# Fitting a nanobody to a DNA alkylation repair enzyme

The surface this nanobody covers is mostly helical, with leucines, a valine and an alanine lying among polar and charged side chains. It belongs to a DNA alkylation repair enzyme from Actinomycetes, and the sequence here may be a single domain of that protein.

Target: MTNSTQEIQQDLEDLSGHTILAVNEKHGDDHSVNLTKLRAVAKQLKKNHPLALELWATGDSNARLLALLIARTKEFSATELDTMLRESRTPKVRDWLVNYHVKNPRTLSSCAGTGSGRWTRM

Starting nanobody: QVQLVETGGGLVQAGGSLRLSCAASGSGSIVIVMGWFRQAPGKEREFVATINWYRGTIYYADSVKGRFTISRDNGKNMVYLQMHSLKPEDTAIYYCAAKVVDLGRGISLVLYWGQGTQVTVSS

Folding the sequences together gives this model.
């Protein structure tokens, strides 16, 4: 029996959320809730830009936060970032989009030659 | 919530072929991995094949490599297991499984299983 068989089965079973849900009970902020859980999910998914775009497209704020954690900054175009800024519906989603991807040195470097007006504050 | 519905199991002669299908249905969820596992009488459930939806990665158990092919429908909610050159030791209950990002409770990764379909390979 190979370790890869057990590891693949274990990966499928461990991601039922049982361990993650037991990690942290109380923060006092139930709605923005489970940032520890959200980050744990992102860690297990790893970077995955196509999935990030699919999560963003759902319109769900928590799905969008997850999308921003697993997206690859270099794979965003300036047009995509502008569209996503306009679609952002909550301050937290907009803040994460700006801080993780719009202000990222890699993004700023790649967008420096495209003009300043495309990065207006929203 | 995701529901998995399997079809295609049955009785087949050794050397024959079967094609299993699994449809994933539900709202508020994004499928990221689907696959097949099997459990033979007296044995533990074992991995057969998986396909990662967004990475495109496919894995097979050594015991089925070259004989089984996993594939997906371009419509996004179907996975297939094409089985060729079936042997009596392939006799098992075959389970579809899906790893899903479930949006209904904030965000979680959830594993769903189908009810299983019997495959019996006679000599």
């Amino acid at each position: 029996m190979t370790n890869s068989t057990q590891e693949i089965q274990q990966d499928l079973e461990d991601l039922s959320g049982h361990t993650i849900l037991a990690v942290n009970e109380k923060h006092g902020d139930d709605h923005s809730v489970n940032l520890t859980k959200l980050r744990a999910v992102a860690k297990q998914l790893k970077k995955n830009h196509p999935l990030a775009l699919e999560l963003w497209a759902t319109g769900d704020s928590n799905a969008r936060l997850l999308a921003l954690l697993i997206a690859r900054t270099k794979e965003f175009s300036a047009t995509e970032l502008d569209t996503m800024l306009r679609e952002s519906r909550t301050p937290k989603v907009r803040d994460w989009l700006v801080n993780y991807h719009v202000k990222n040195p890699r993004t700023l470097s790649s967008c420096a030659g495209t003009g300043s007006g495309r990065w207006t504050r929203m | 919530q995701v529901q998995l519905v399997e079809t295609g199991g049955g009785l087949v002669q050794a050397g024959g072929s079967l094609r299993l299908s699994c449809a994933a249905s539900g709202s508020g969820s994004i499928v990221i991995v689907m696959g097949w596992f099997r459990q033979a009488p007296g044995k533990e459930r074992e991995f057969v094949a998986t396909i990662n939806w967004y990475r495109g990665t496919i894995y097979y158990a050594d015991s089925v490599k070259g004989r089984f092919t996993i594939s997906r429908d371009n419509g996004k909610n179907m996975v297939y297991l094409q089985m060729h050159s079936l042997k009596p030791e392939d006799t098992a209950i075959y389970y579809c499984a899906a790893k899903v990002v479930d949006l209904g409770r904030g965000i979680s990764l959830v594993l769903y299983w189908g009810q299983g379909t019997q495959v019996t390979v006679s000599s």

All structures and binding effects here are computed, not measured in a laboratory. Residues are numbered sequentially along each chain, without an antibody numbering scheme. Every substitution is made in the nanobody, and each design is built on and compared with the working design, the best one so far.

## 1. I107->Y, L109->Y and L111->I

In the binder's CDR3 loop, I107 touches target L38, V41, N62 and A63, and its backbone hydrogen-bonds to K37. L109 meets target V41, Q44 and L45 and shares a backbone hydrogen bond with G17, while L111 rests on target L12. Is binding tighter or looser after these substitutions?

Result: Much looser, by prediction. No reliable pose emerges. Two tyrosines may be too bulky here, but the three changes cannot be separated.

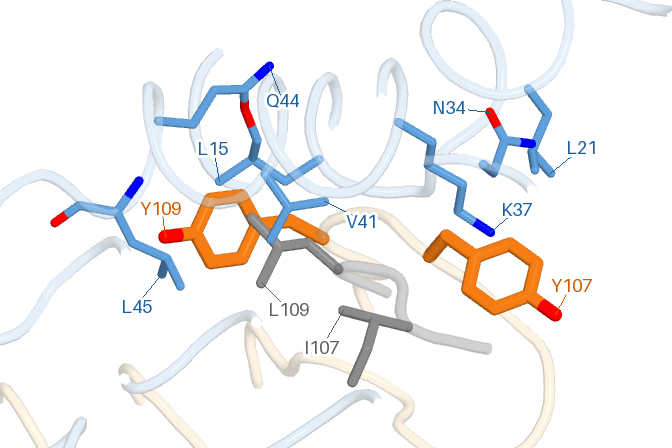
I107->Y and L109->Y overlaid on the earlier pose, with old side chains gray, new ones orange and target residues, including K37, V41 and L45, blue. The close-ups each come from a single predicted structure, whose polar contacts are dashed; some don't hold up in repeat predictions, and the text doesn't count them.

## 2. I30->V and Y54->R

I30 in CDR1 lies against target E54 and L55, and Y54 in CDR2 covers target P50, L51 and E54. Should this design count as a gain in binding?

Result: No, it is predicted to lose binding. V30 keeps the same partners. R54 still touches target L51 and forms a salt bridge with E54 but leaves P50, and binder R55 loses its hydrogen bond to the target's L45 backbone. The charge pair may not repay the lost ring packing.

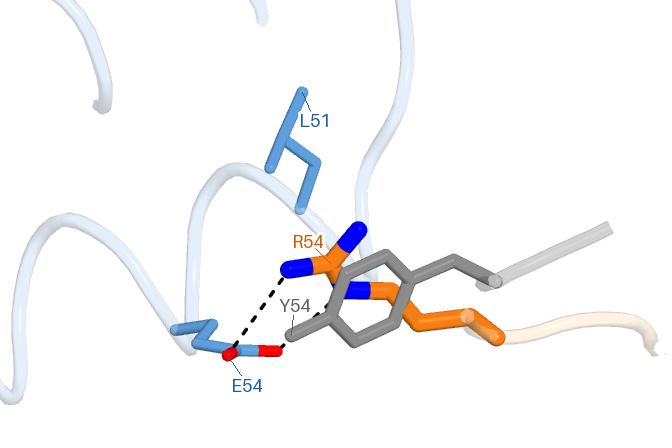
Y54->R beside target L51 and E54, with the old binder overlaid on the new pose.

## 3. I107->L and L111->Y

Binder I107 sits among target L38, V41, N62 and A63, and L111 contacts target L12. True or false: these substitutions weaken the binder.

Result: True, modelled binding is weaker. The new contacts are uncertain. Leucine branches differently from isoleucine and may fit less well, though the tyrosine could equally be responsible.

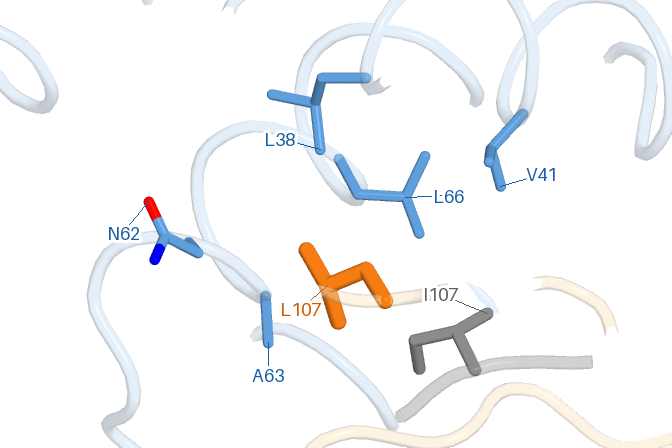
I107->L among target L38, V41, N62, A63 and L66.

## 4. G104->R

G104 in CDR3 has no consistent contact with the target. Does arginine make binding tighter or looser?

Result: Tighter, in the prediction, and R104 enters the working design. The arginine finds no steady partner either, although binder T50 now touches target L15. Replacing a flexible glycine might restrain the loop, but the contacts do not explain the gain.

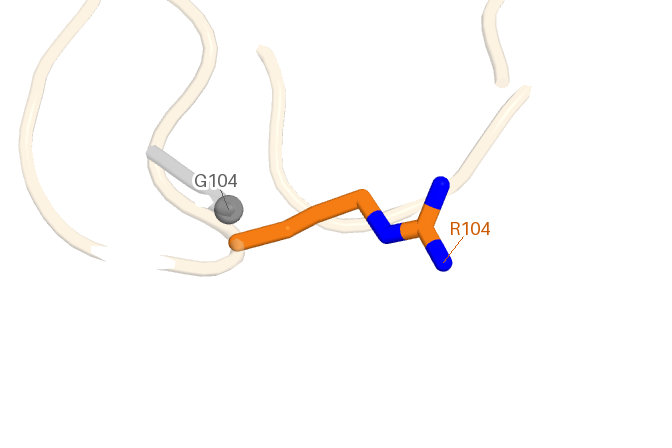
G104->R, with the old binder overlaid on the new pose and no target residue near enough to draw.

## 5. V101->I and I107->V

In CDR3, V101 touches target L45, while I107 meets target L38, V41, N62 and A63. Is this exchange a gain-of-binding variant?

Result: Yes, it gains predicted binding, and both substitutions are kept. I101 reaches target L51, L55 and L66, V107 retains target L38 and N62, and binder L111 picks up target I20. The extra carbon at 101 plausibly fills the leucine cluster better, though neither change is tested alone.

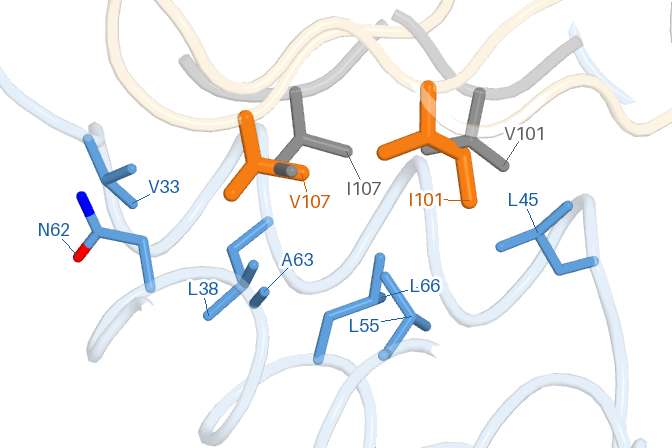
V101->I and I107->V with target L38, L45, L55, N62 and L66.

## 6. T50->P, Y54->N and S108->A

In CDR2, T50 grazes target L15 and Y54 lies across target P50, L51 and E54. S108 in CDR3 has no regular partner. True or false: this trio makes a weaker binder.

Result: True, it is predicted to be far weaker, with no dependable pose. Proline may distort the backbone, and asparagine cannot supply the broad surface of a tyrosine ring.

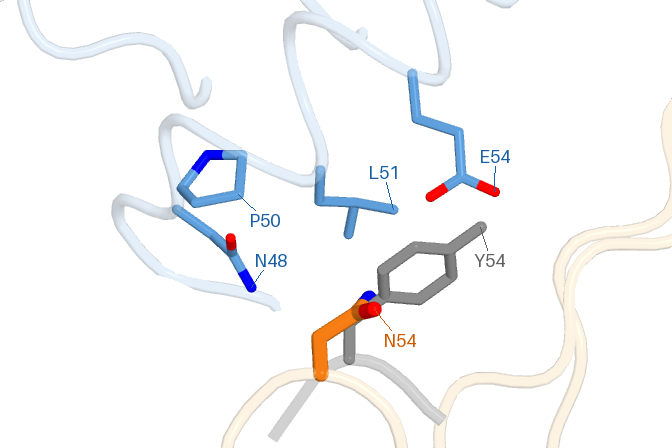
Y54->N near target N48, P50, L51 and E54.

## 7. I101->A

Binder I101 nestles against target L51, L55 and L66. Tighter or looser with alanine?

Result: Much looser, as modelled. A101 touches only target V41, and the pose shifts. Binder Y54 loses target P50 and E54, and new contacts with target Q44 and L45 do not compensate. This lone substitution suggests that a sizeable hydrophobic side chain at 101 anchors the interface.

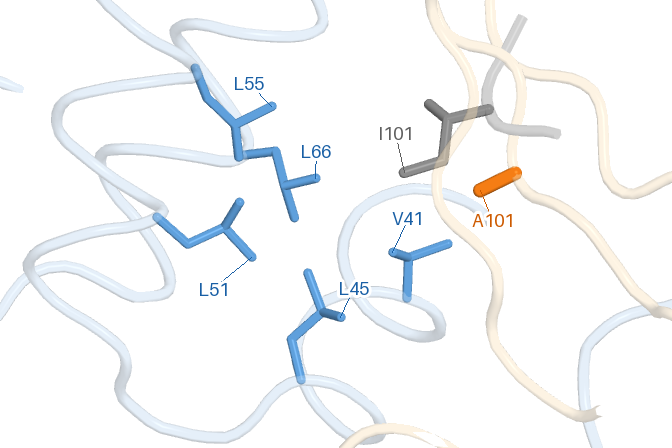
I101->A with target V41, L45, L51, L55 and L66.

## 8. T50->F, R105->V and G106->L

Binder T50 brushes target L15. In CDR3, R105 has no lasting contact and G106 just reaches target N62. Should this be considered a gain of binding?

Result: No, computed binding falls sharply, and the nanobody cannot be placed with confidence. Larger side chains at 50 and 106 may crowd their surroundings or reshape the loops.

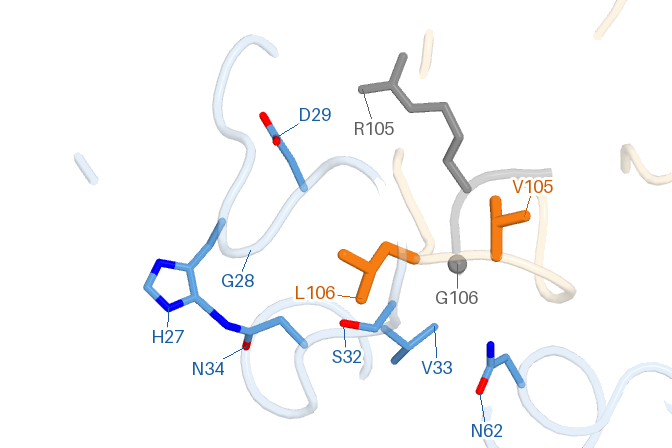
R105->V and G106->L overlaid on the earlier pose near target D29, V33 and N62.

## 9. Y59->I and V107->K

Y59 in CDR2 has no stable contact in the working design, while V107 leans on target L38 and N62. True or false: these changes weaken binding.

Result: True, and the predicted loss is large. No trustworthy pose shows why, but burying a lysine's charge beside target L38 would probably be costly.

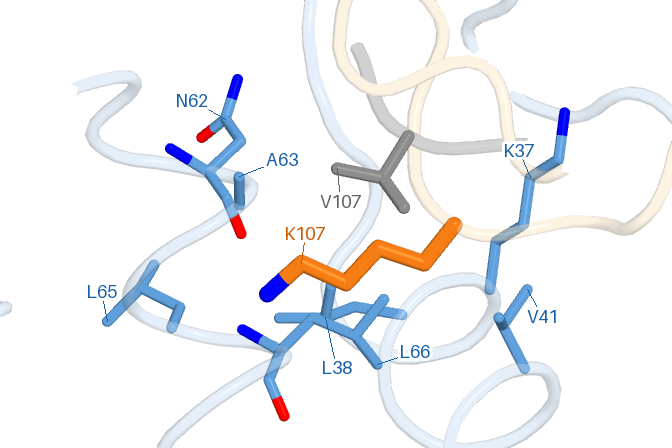
V107->K overlaid on the earlier pose near target K37, L38, V41 and N62.

## 10. I32->Y, N52->D and S108->E

I32 in CDR1 contacts target L51. Neither N52 in CDR2 nor S108 in CDR3 has a steady partner. Is binding tighter or looser afterward?

Result: Tighter, by prediction, so all three join the working design. The pose shifts, with Y32 resting on target L45, D52 skimming target N48 and E108 just reaching target K37. Binder R55, I101 and V107 add target N48, L45 and V41 respectively, while contacts with target T58 and I20 disappear. Aromatic packing and a weak attraction to the lysine may both help, but the credit cannot be divided.

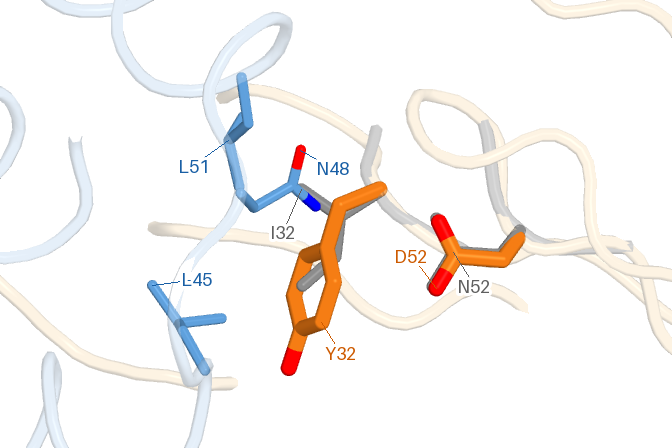
I32->Y and N52->D near target L45, N48 and L51, with the old binder overlaid on the new pose.

## 11. D52->E, Y54->F and G106->K

Binder D52 and G106 lightly touch target N48 and N62 respectively, and Y54 covers target P50, L51 and E54. Does this design qualify as a gain in binding?

Result: No, it loses a great deal of predicted binding, and its pose is unresolved. The two CDR2 changes are conservative, which casts suspicion on the lysine, yet a longer acid or a missing hydroxyl could also matter.

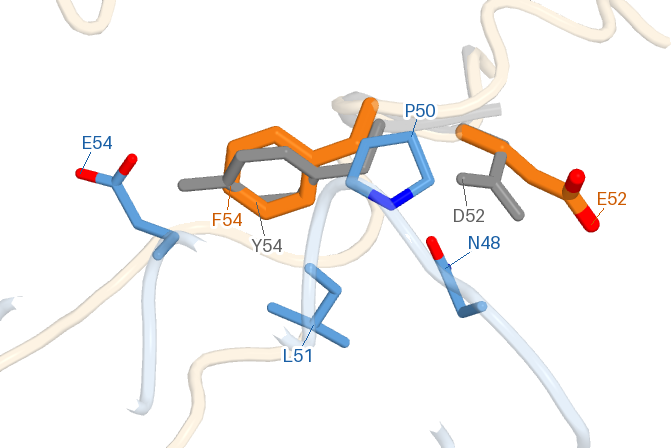
D52->E and Y54->F overlaid on the earlier pose beside target N48, P50, L51 and E54.

## 12. I30->V and R55->Y

Binder I30 touches target E54 and L55. R55 in CDR2 hydrogen-bonds to the backbone of target L45 and K47 and lies against N48. True or false: this pair makes the binder weaker.

Result: True, it is expected to be much weaker. There is no convincing pose, but tyrosine probably cannot replace arginine as a hydrogen-bond donor to two backbone sites.

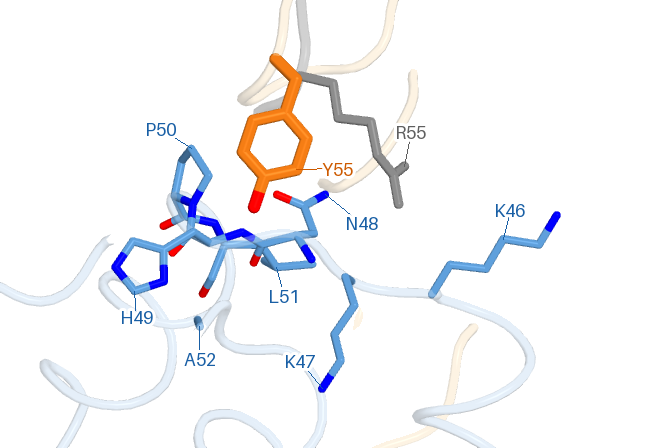
R55->Y overlaid on the earlier pose near target K46, K47 and N48.

## 13. S27->A and G28->T

Neither of these CDR1 residues touches the target consistently. Tighter or looser once they change?

Result: Far looser in the model, with no reliable placement. Contacts offer no explanation, though the loop may need a backbone shape that glycine allows.

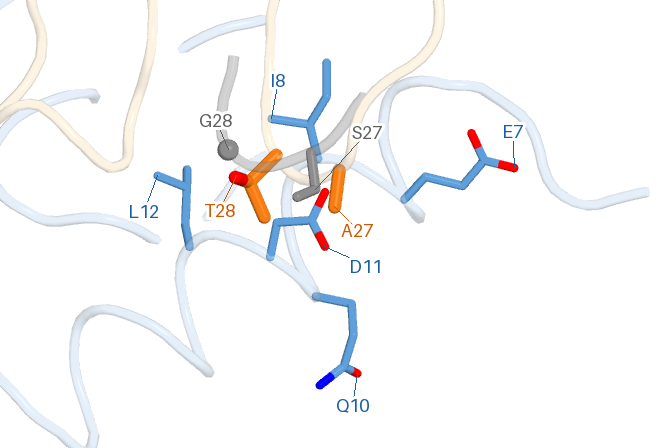
S27->A and G28->T overlaid on the earlier pose near target E7, I8, D11 and L12.

## 14. I30->V and G106->Y

Binder I30 rests on target E54 and L55, and G106 grazes target N62. Should this be called a gain-of-binding variant?

Result: No, predicted binding drops steeply, and the contacts cannot be read with confidence. Leucine, lysine and tyrosine at 106 all accompany large losses, which suggests a need for glycine's small size or flexibility, although each comes with other changes.

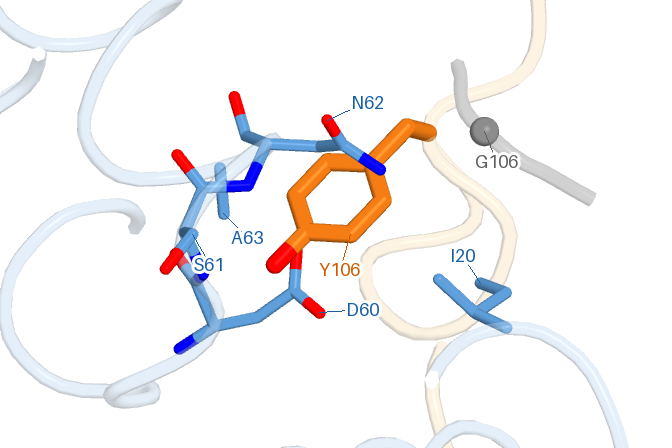
G106->Y overlaid on the earlier pose near target D60, S61 and N62.

## 15. G26->S, D52->L and V107->D

G26 in CDR1 has no persistent contact, D52 brushes target N48, and V107 sits against target L38, V41 and N62. True or false: these substitutions weaken the binder.

Result: True, computed binding is far weaker, and no clear pose emerges. Aspartate, like lysine earlier, would put a charge against nonpolar side chains, though the other two substitutions may contribute.

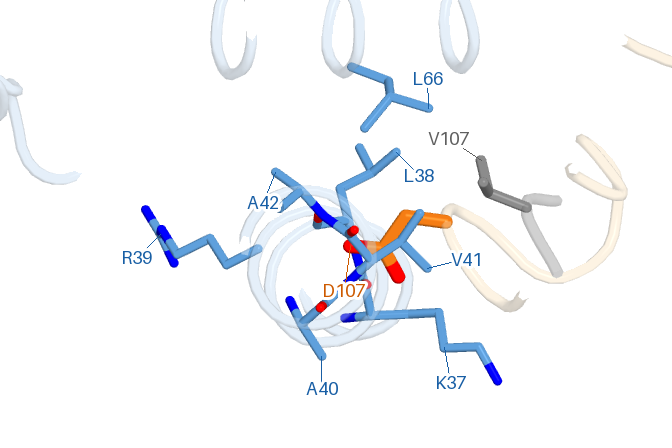
V107->D overlaid on the earlier pose near target K37, L38, V41 and L66.

## What this target wants from a binder

Design 10 is the best overall, carrying I32->Y, N52->D, V101->I, G104->R, I107->V and S108->E. It is predicted to bind far better than the starting nanobody, with moderate confidence in the modelled interface.

Final nanobody: QVQLVETGGGLVQAGGSLRLSCAASGSGSIVYVMGWFRQAPGKEREFVATIDWYRGTIYYADSVKGRFTISRDNGKNMVYLQMHSLKPEDTAIYYCAAKVIDLRRGVELVLYWGQGTQVTVSS

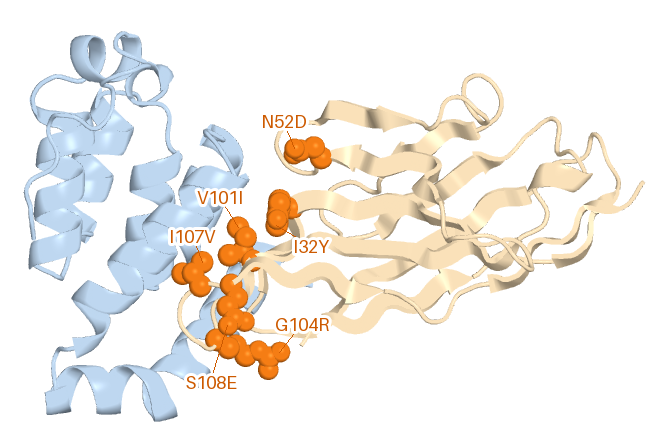
The final complex, with the target pale blue, the binder pale orange and side chains that differ from the start as orange spheres.

The predictions favor aliphatic CDR3 side chains against the target's helices. The clearest case is isoleucine at 101, which meets target L45, L51, L55 and L66. A compact valine at 107 covers target L38, V41 and N62, while L109 lies on target V41, Q44 and L45, and L103 on target A63. Arginine is favored over glycine at 104 and touches target L15 in the final model.

In the other loops, the favored design has hydrophobic I30 on target E54 and L55, and aromatic rings at 32 and 54 over target L45 and the P50, L51 and E54 patch respectively. Arginine at 55 supplies hydrogen bonds to the target backbone.

The predictions argue most directly against shrinking binder position 101 to alanine. Less certainly, because the changes come in groups, they disfavor charge or bulk at 107, replacing Y54 or R55, and giving up the glycines at 28 and 106.